Biochemist: What is the target, and where does the binder sit?

Structural biologist: It is an EF-hand domain-containing protein from Photobacterium, possibly just one domain of it. The modelled site combines its C-terminal helix, its N-terminus, and a loop and helix from the middle of the chain. A 73-residue minibinder lays two helices across it.

Biochemist: The target sequence is: MAIYHDKFIEAKVVQQGKVSSGDIMGAFPLDLKRANEILKFYSVKNTGSIEYSDIEHLYKQTDSFRPLYHNCDPDEVIKAIGLLFK

The starting binder is: MSLAALRRHLRRLIRIVFSLLRDAREILRSGEADPATRRDAREFIRKADRHFPRNIRELEREIERAERRERAA

Computed backbone of the complex, before any changes:
Amino acid sequence: MAIYHDKFIEAKVVQQGKVSSGDIMGAFPLDLKRANEILKFYSVKNTGSIEYSDIEHLYKQTDSFRPLYHNCDPDEVIKAIGLLFK
Amino acid sequence: MSLAALRRHLRRLIRIVFSLLRDAREILRSGEADPATRRDAREFIRKADRHFPRNIRELEREIERAERRERAA
Repeated sequence: MAIYHDKFIEAKVVQQGKVSSGDIMGAFPLDLKRANEILKFYSVKNTGSIEYSDIEHLYKQTDSFRPLYHNCDPDEVIKAIGLLFK
Repeated sequence: MSLAALRRHLRRLIRIVFSLLRDAREILRSGEADPATRRDAREFIRKADRHFPRNIRELEREIERAERRERAA
């Protein structure tokens, strides 16, 4: 499992309370099927921290959220990834 | 934000980018990543190598232009 995908997911969740496959595809060169797999893997690896919303078709932060990675400023991670492919 | 502060911020972002690229290269060096994860890492590195240098040069040029305008005022 790619740590840099997990760092982005956590940054989005902390910043916005949610994360979608669209967020993943906008940040990384991968398709919808892979984006969904990456989100599912993260949700299983960090059990209880995010949960899928059938209504919004995205994952939402829960009250039990705990980041897997430390020393990652969410705003800086998102901006840094934006520099890679814009 | 001052132009000096903006340059420091850009340097921090560049360091984070290199850290993320290091994570991707480690996946390729490791024998434990599944084929799909290795493919993602190769594509991430390939796209970054193609785009990142250009994006940084463009931002550096924008900062330099702003510095010239400030000196001219």

How certain are the comparisons?

Structural biologist: Both the structures and the effects on binding are calculated, and only experiments could confirm them. Each design is compared with the parent, meaning the best binder so far.

Biochemist: What do H9→F and L20→F, in the binder's first helix, do?

Structural biologist: Predicted affinity rises sharply, and this design becomes the parent. F9 keeps the histidine's contact with target E76 and adds K79. Where L20 meets target Y4 and I81, F20 also reaches K7 and L84, although binder D23 loses its salt bridge to target K7. The larger ring probably fills a mostly hydrophobic hollow better, but the two replacements share the credit.

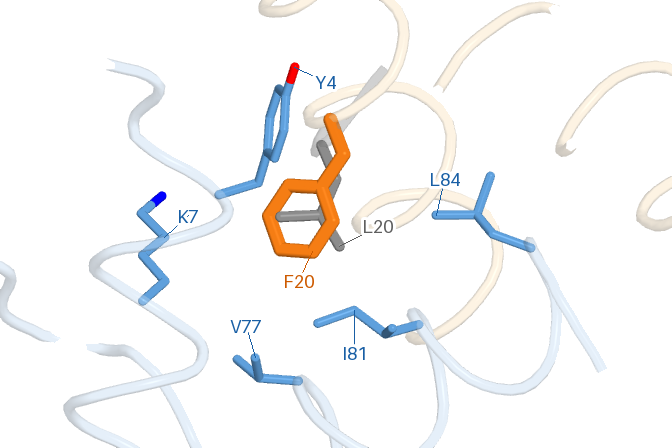
L20→F among target Y4, K7, V77, I81 and L84, with the old side chain gray, the new one orange and target residues blue. These views use one predicted model apiece and draw its polar contacts as dashes; the text follows the consensus of the predictions, so the two can differ.

Biochemist: What about F20→T, with A36→Y in the second helix?

Structural biologist: The calculation strongly disfavors the pair. In the parent, F20 occupies that hollow and A36 touches target R34, but this design cannot be placed reliably. Threonine may be too small and polar, or tyrosine too bulky.

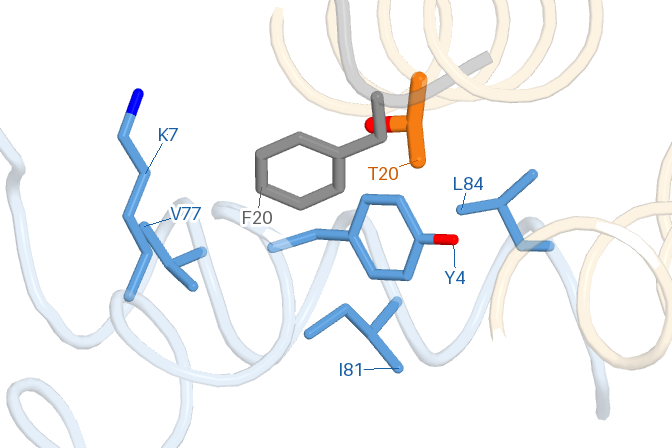
F20→T overlaid on the parent's pose, with target Y4, I81 and L84.

Biochemist: And F20→K alone?

Structural biologist: It is predicted to diminish binding greatly. Again no dependable arrangement emerges. The likely problem is exchanging a ring that lies against target Y4, I81 and L84 for a charge that is costly to bury, close to the positive target K7.

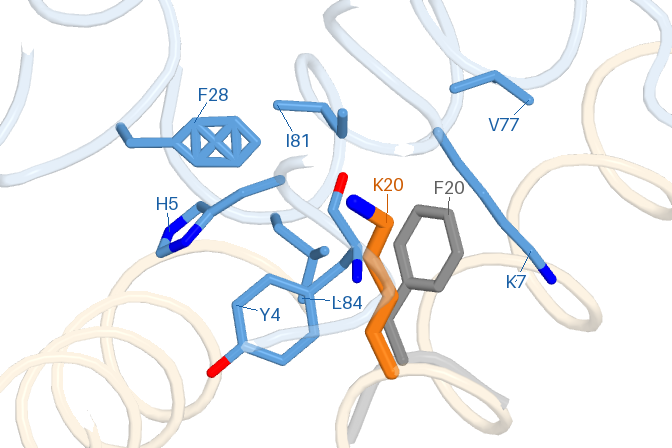
F20→K overlaid on the parent's pose, with target Y4, K7, I81 and L84.

Biochemist: How does F20→A fare with L59→E, in the second helix?

Structural biologist: That design is inferior by the score. Of the ring's partners, A20 retains only target Y4. E59 sits more firmly against target L83 than leucine does and forms a salt bridge with target K86. Lost packing at position 20 plausibly outweighs anything this adds.

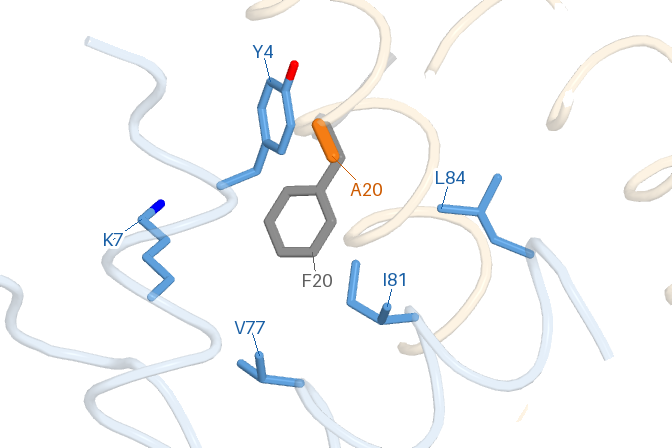
F20→A beside target Y4, I81 and L84.

Biochemist: What happens with E43→R and F44→M, both in the second helix?

Structural biologist: Predicted affinity falls. R43 keeps the glutamate's contact with target P29 and adds a hydrogen bond to its backbone. M44 still meets target Y4 and F85 but misses L84, which F44 reaches. A flexible chain may fill this space less well than a ring, though the effects are not separated here.

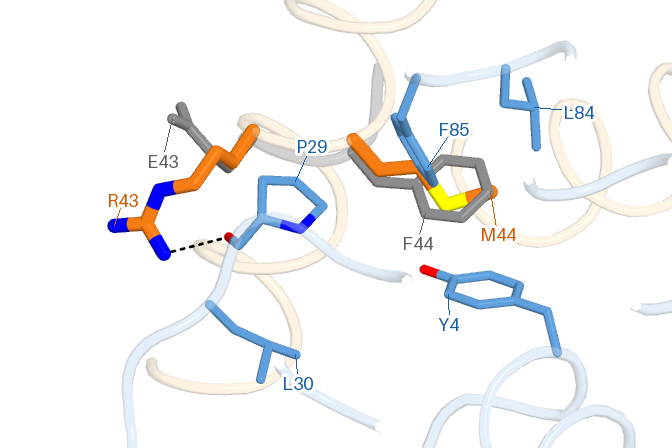
F44→M and E43→R with target Y4, P29, L84 and F85.

Biochemist: And E43→Y by itself?

Structural biologist: It is predicted to be deleterious. Glutamate rests against target P29, whereas tyrosine only grazes it, so the ring perhaps fits poorly beside this loop.

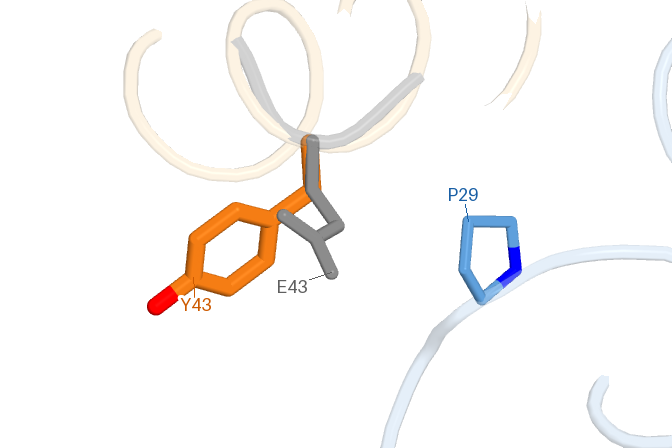
E43→Y next to target P29.

Biochemist: What does V17→A do in the first helix?

Structural biologist: It is predicted to boost binding, and it joins F9 and F20 in the new parent. Like valine, alanine touches target A80 and L84. Around it, binder F20 gains target V77 and binder A48 gains target L84, while binder L13 and L21 lose target L83 and L84, respectively. The smaller side chain may let the helices settle more snugly.

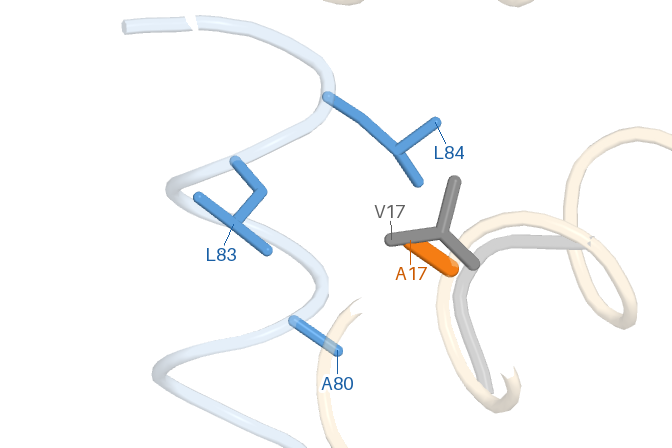
V17→A facing target A80, L83 and L84.

Biochemist: What about R12→G, in the first helix, together with E43→R?

Structural biologist: The pair is predicted to be neutral, so the parent stays. Glycine gives up the arginine's packing and salt bridge with target E76, while position 43 remains against target P29.

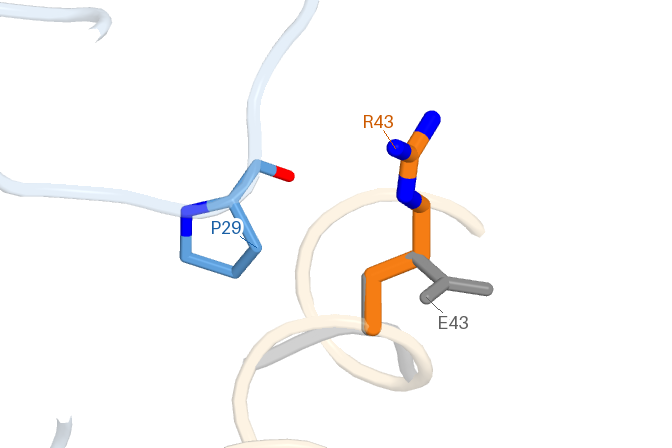
E43→R next to target P29.

Biochemist: And R12→G alone?

Structural biologist: Predicted affinity is essentially unchanged. G12 has no lasting contact with the target, so the bridge to target E76 apparently adds little, as is common when water competes for the charges. Comparison with the previous design suggests that E43→R is also about neutral.

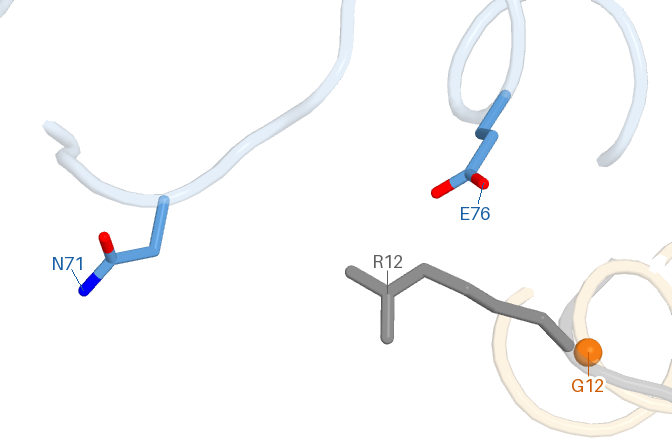
R12→G near target N71 and E76.

Biochemist: How about T37→D with E43→R, in the second helix?

Structural biologist: This design is far inferior by the score. T37 only brushes target M1, A2 and R34, whereas D37 forms a salt bridge with that arginine. R43 stays against target P29. However, binder F20, A36 and D40 lose their respective contacts with target L84, R34 and L30. Since E43→R seems tolerated, suspicion falls on the aspartate, whose new pairing may disturb the surrounding fit.

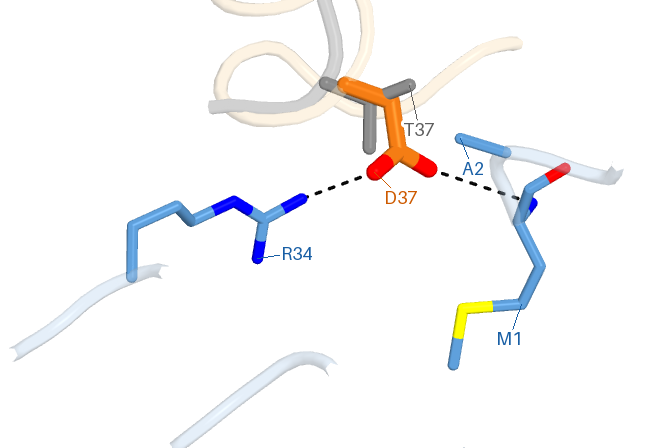
T37→D with target M1, A2 and R34.

Biochemist: What comes of D23→E and H51→N, one in each helix?

Structural biologist: The calculation has no real preference, and neither is kept. E23 retains target Y4, adds I3 and hydrogen-bonds to both backbones. N51 keeps the histidine's contact with target F85 and bonds to its backbone. These bonds may merely replace ones made with water.

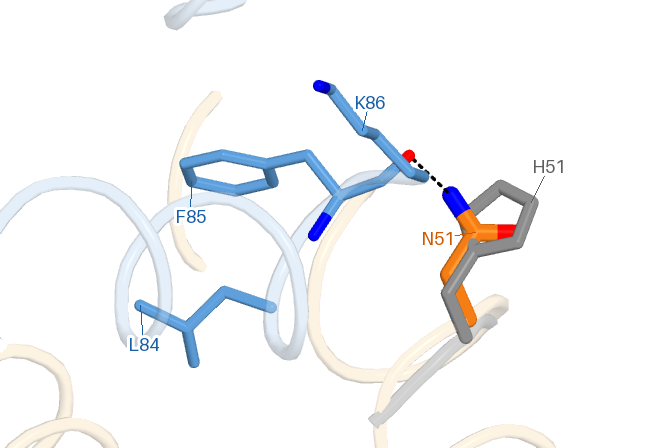
H51→N beside target L84, F85 and K86.

Biochemist: And H51→N with its neighbor, F52→L?

Structural biologist: That is about level with the parent by the score. N51 hydrogen-bonds to the backbone of target L84 and F85. F52 lies against target L83 and L84, while leucine here keeps only the former. The changes could be minor or could offset each other.

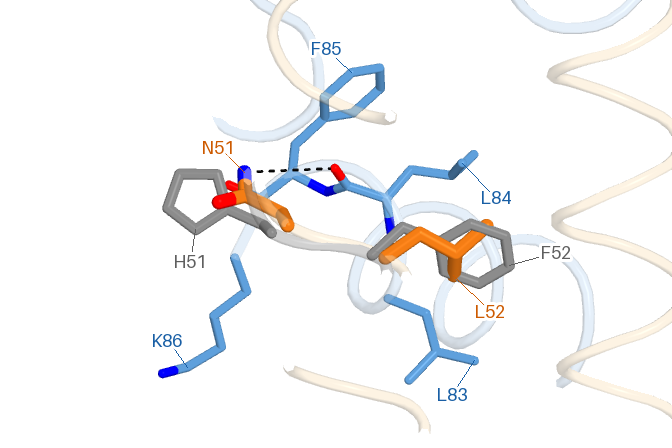
H51→N and F52→L with target L83, L84 and F85.

Biochemist: What does F52→L do alone?

Structural biologist: It is predicted to be neutral, and the parent keeps F52. In this design leucine reaches both target L83 and L84, suggesting that a nonpolar side chain suffices without a ring.

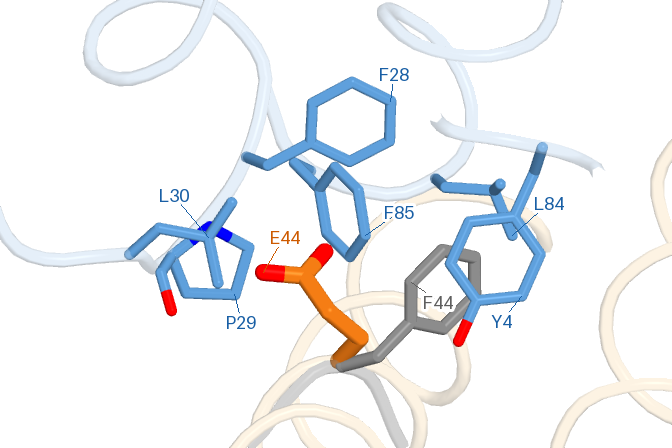
F44→E overlaid on the parent's pose, with target Y4, F28, L84 and F85.

Biochemist: And F9→H with F44→E?

Structural biologist: Predicted affinity drops steeply. In the parent, F9 touches target K79 and F44 nestles among target Y4, F28, L84 and F85; this design has no trustworthy placement. A carboxylate in that hydrophobic cluster is a likely cause, but restoring H9 may contribute.

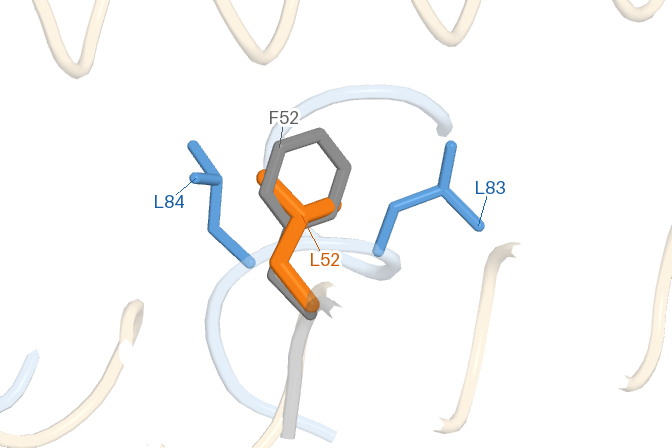
F52→L against target L83 and L84.

Biochemist: What about F44→W?

Structural biologist: The calculation disfavors it. Tryptophan keeps target Y4, F28 and F85 and adds P29 and I81, but loses L84. Binder F20 also loses target L84, and binder A17 loses target A80. The bigger ring may push neighboring side chains out of position.

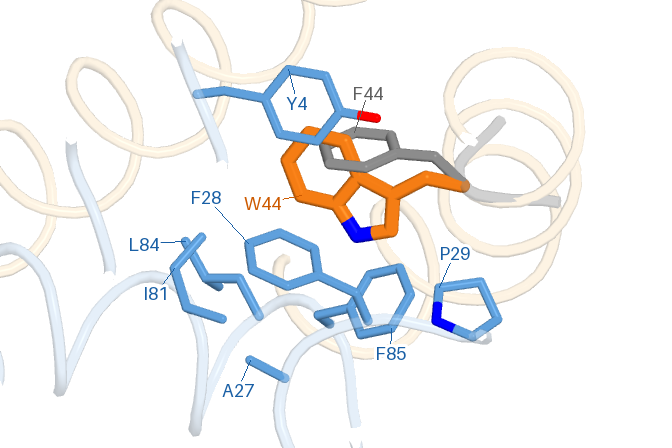
F44→W among target Y4, F28, P29, I81, L84 and F85.

Biochemist: And F52→Y?

Structural biologist: It is predicted to diminish binding. Tyrosine meets target L83 and L84 just as phenylalanine does, so the contacts offer no explanation. Its hydroxyl may be poorly accommodated beside the leucines.

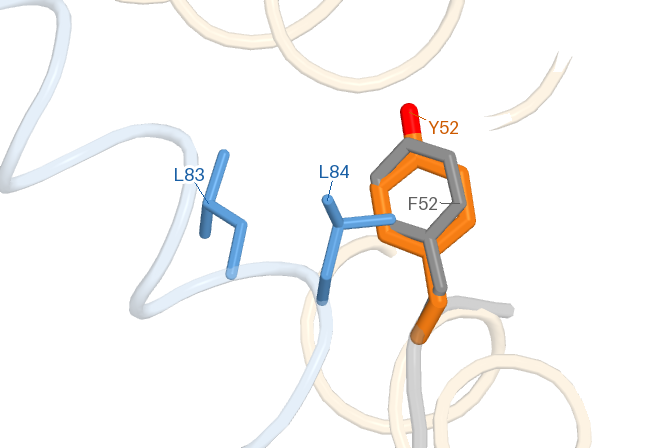
F52→Y against target L83 and L84.

Biochemist: How does R12→G fare with its neighbor, L13→A?

Structural biologist: Predicted affinity hardly moves, and the parent stands. G12 loses the salt bridge to target E76, and A13 keeps target K79 but not E76. Binder F9 and I16 gain target D75 and V77, respectively, which may compensate.

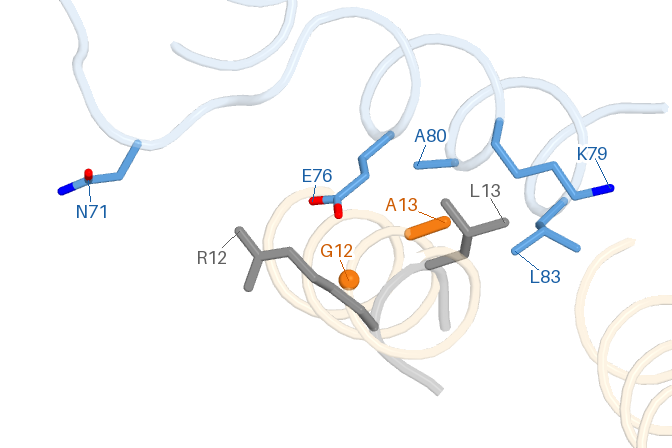
L13→A and R12→G near target E76, K79 and A80.

Biochemist: Which design is best overall?

Structural biologist: The one carrying H9→F, V17→A and L20→F. The calculation strongly favors it over the start, and its interface is predicted with confidence.

Its sequence is: MSLAALRRFLRRLIRIAFSFLRDAREILRSGEADPATRRDAREFIRKADRHFPRNIRELEREIERAERRERAA

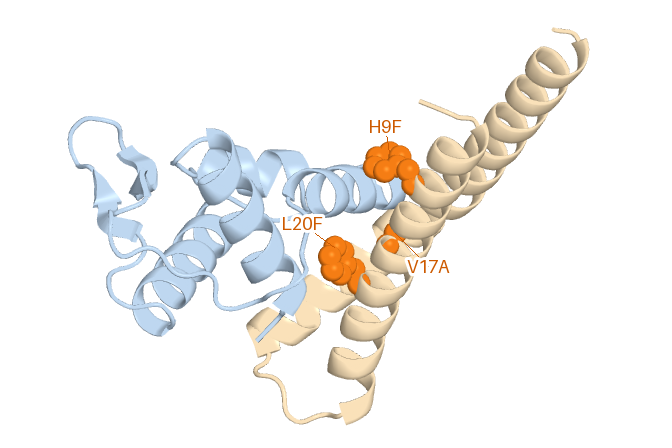
The final complex, with the target pale blue, the binder pale orange and the side chains from H9→F, V17→A and L20→F as orange spheres.

Biochemist: So what does this target want from a binder?

Structural biologist: The predictions favor a closely fitted hydrophobic core, with binder F20 against target Y4, V77, I81 and L84, and binder F44 against target Y4, F28, L84 and F85. On the binder, they prefer alanine to valine at 17 and accept phenylalanine or leucine at 52. F9 belongs to the best design, though its own contribution is unresolved, while R12 and L13 appear dispensable.

They disfavor designs with small or charged residues at binder position 20, tryptophan at 44, or tyrosine at 43 or 52. Methionine or glutamate at 44 and aspartate at 37 also look unfavorable, though they appear only in paired replacements. Designs with extra salt bridges or backbone hydrogen bonds around the edge show no predicted gain, so preserving the nonpolar fit comes first.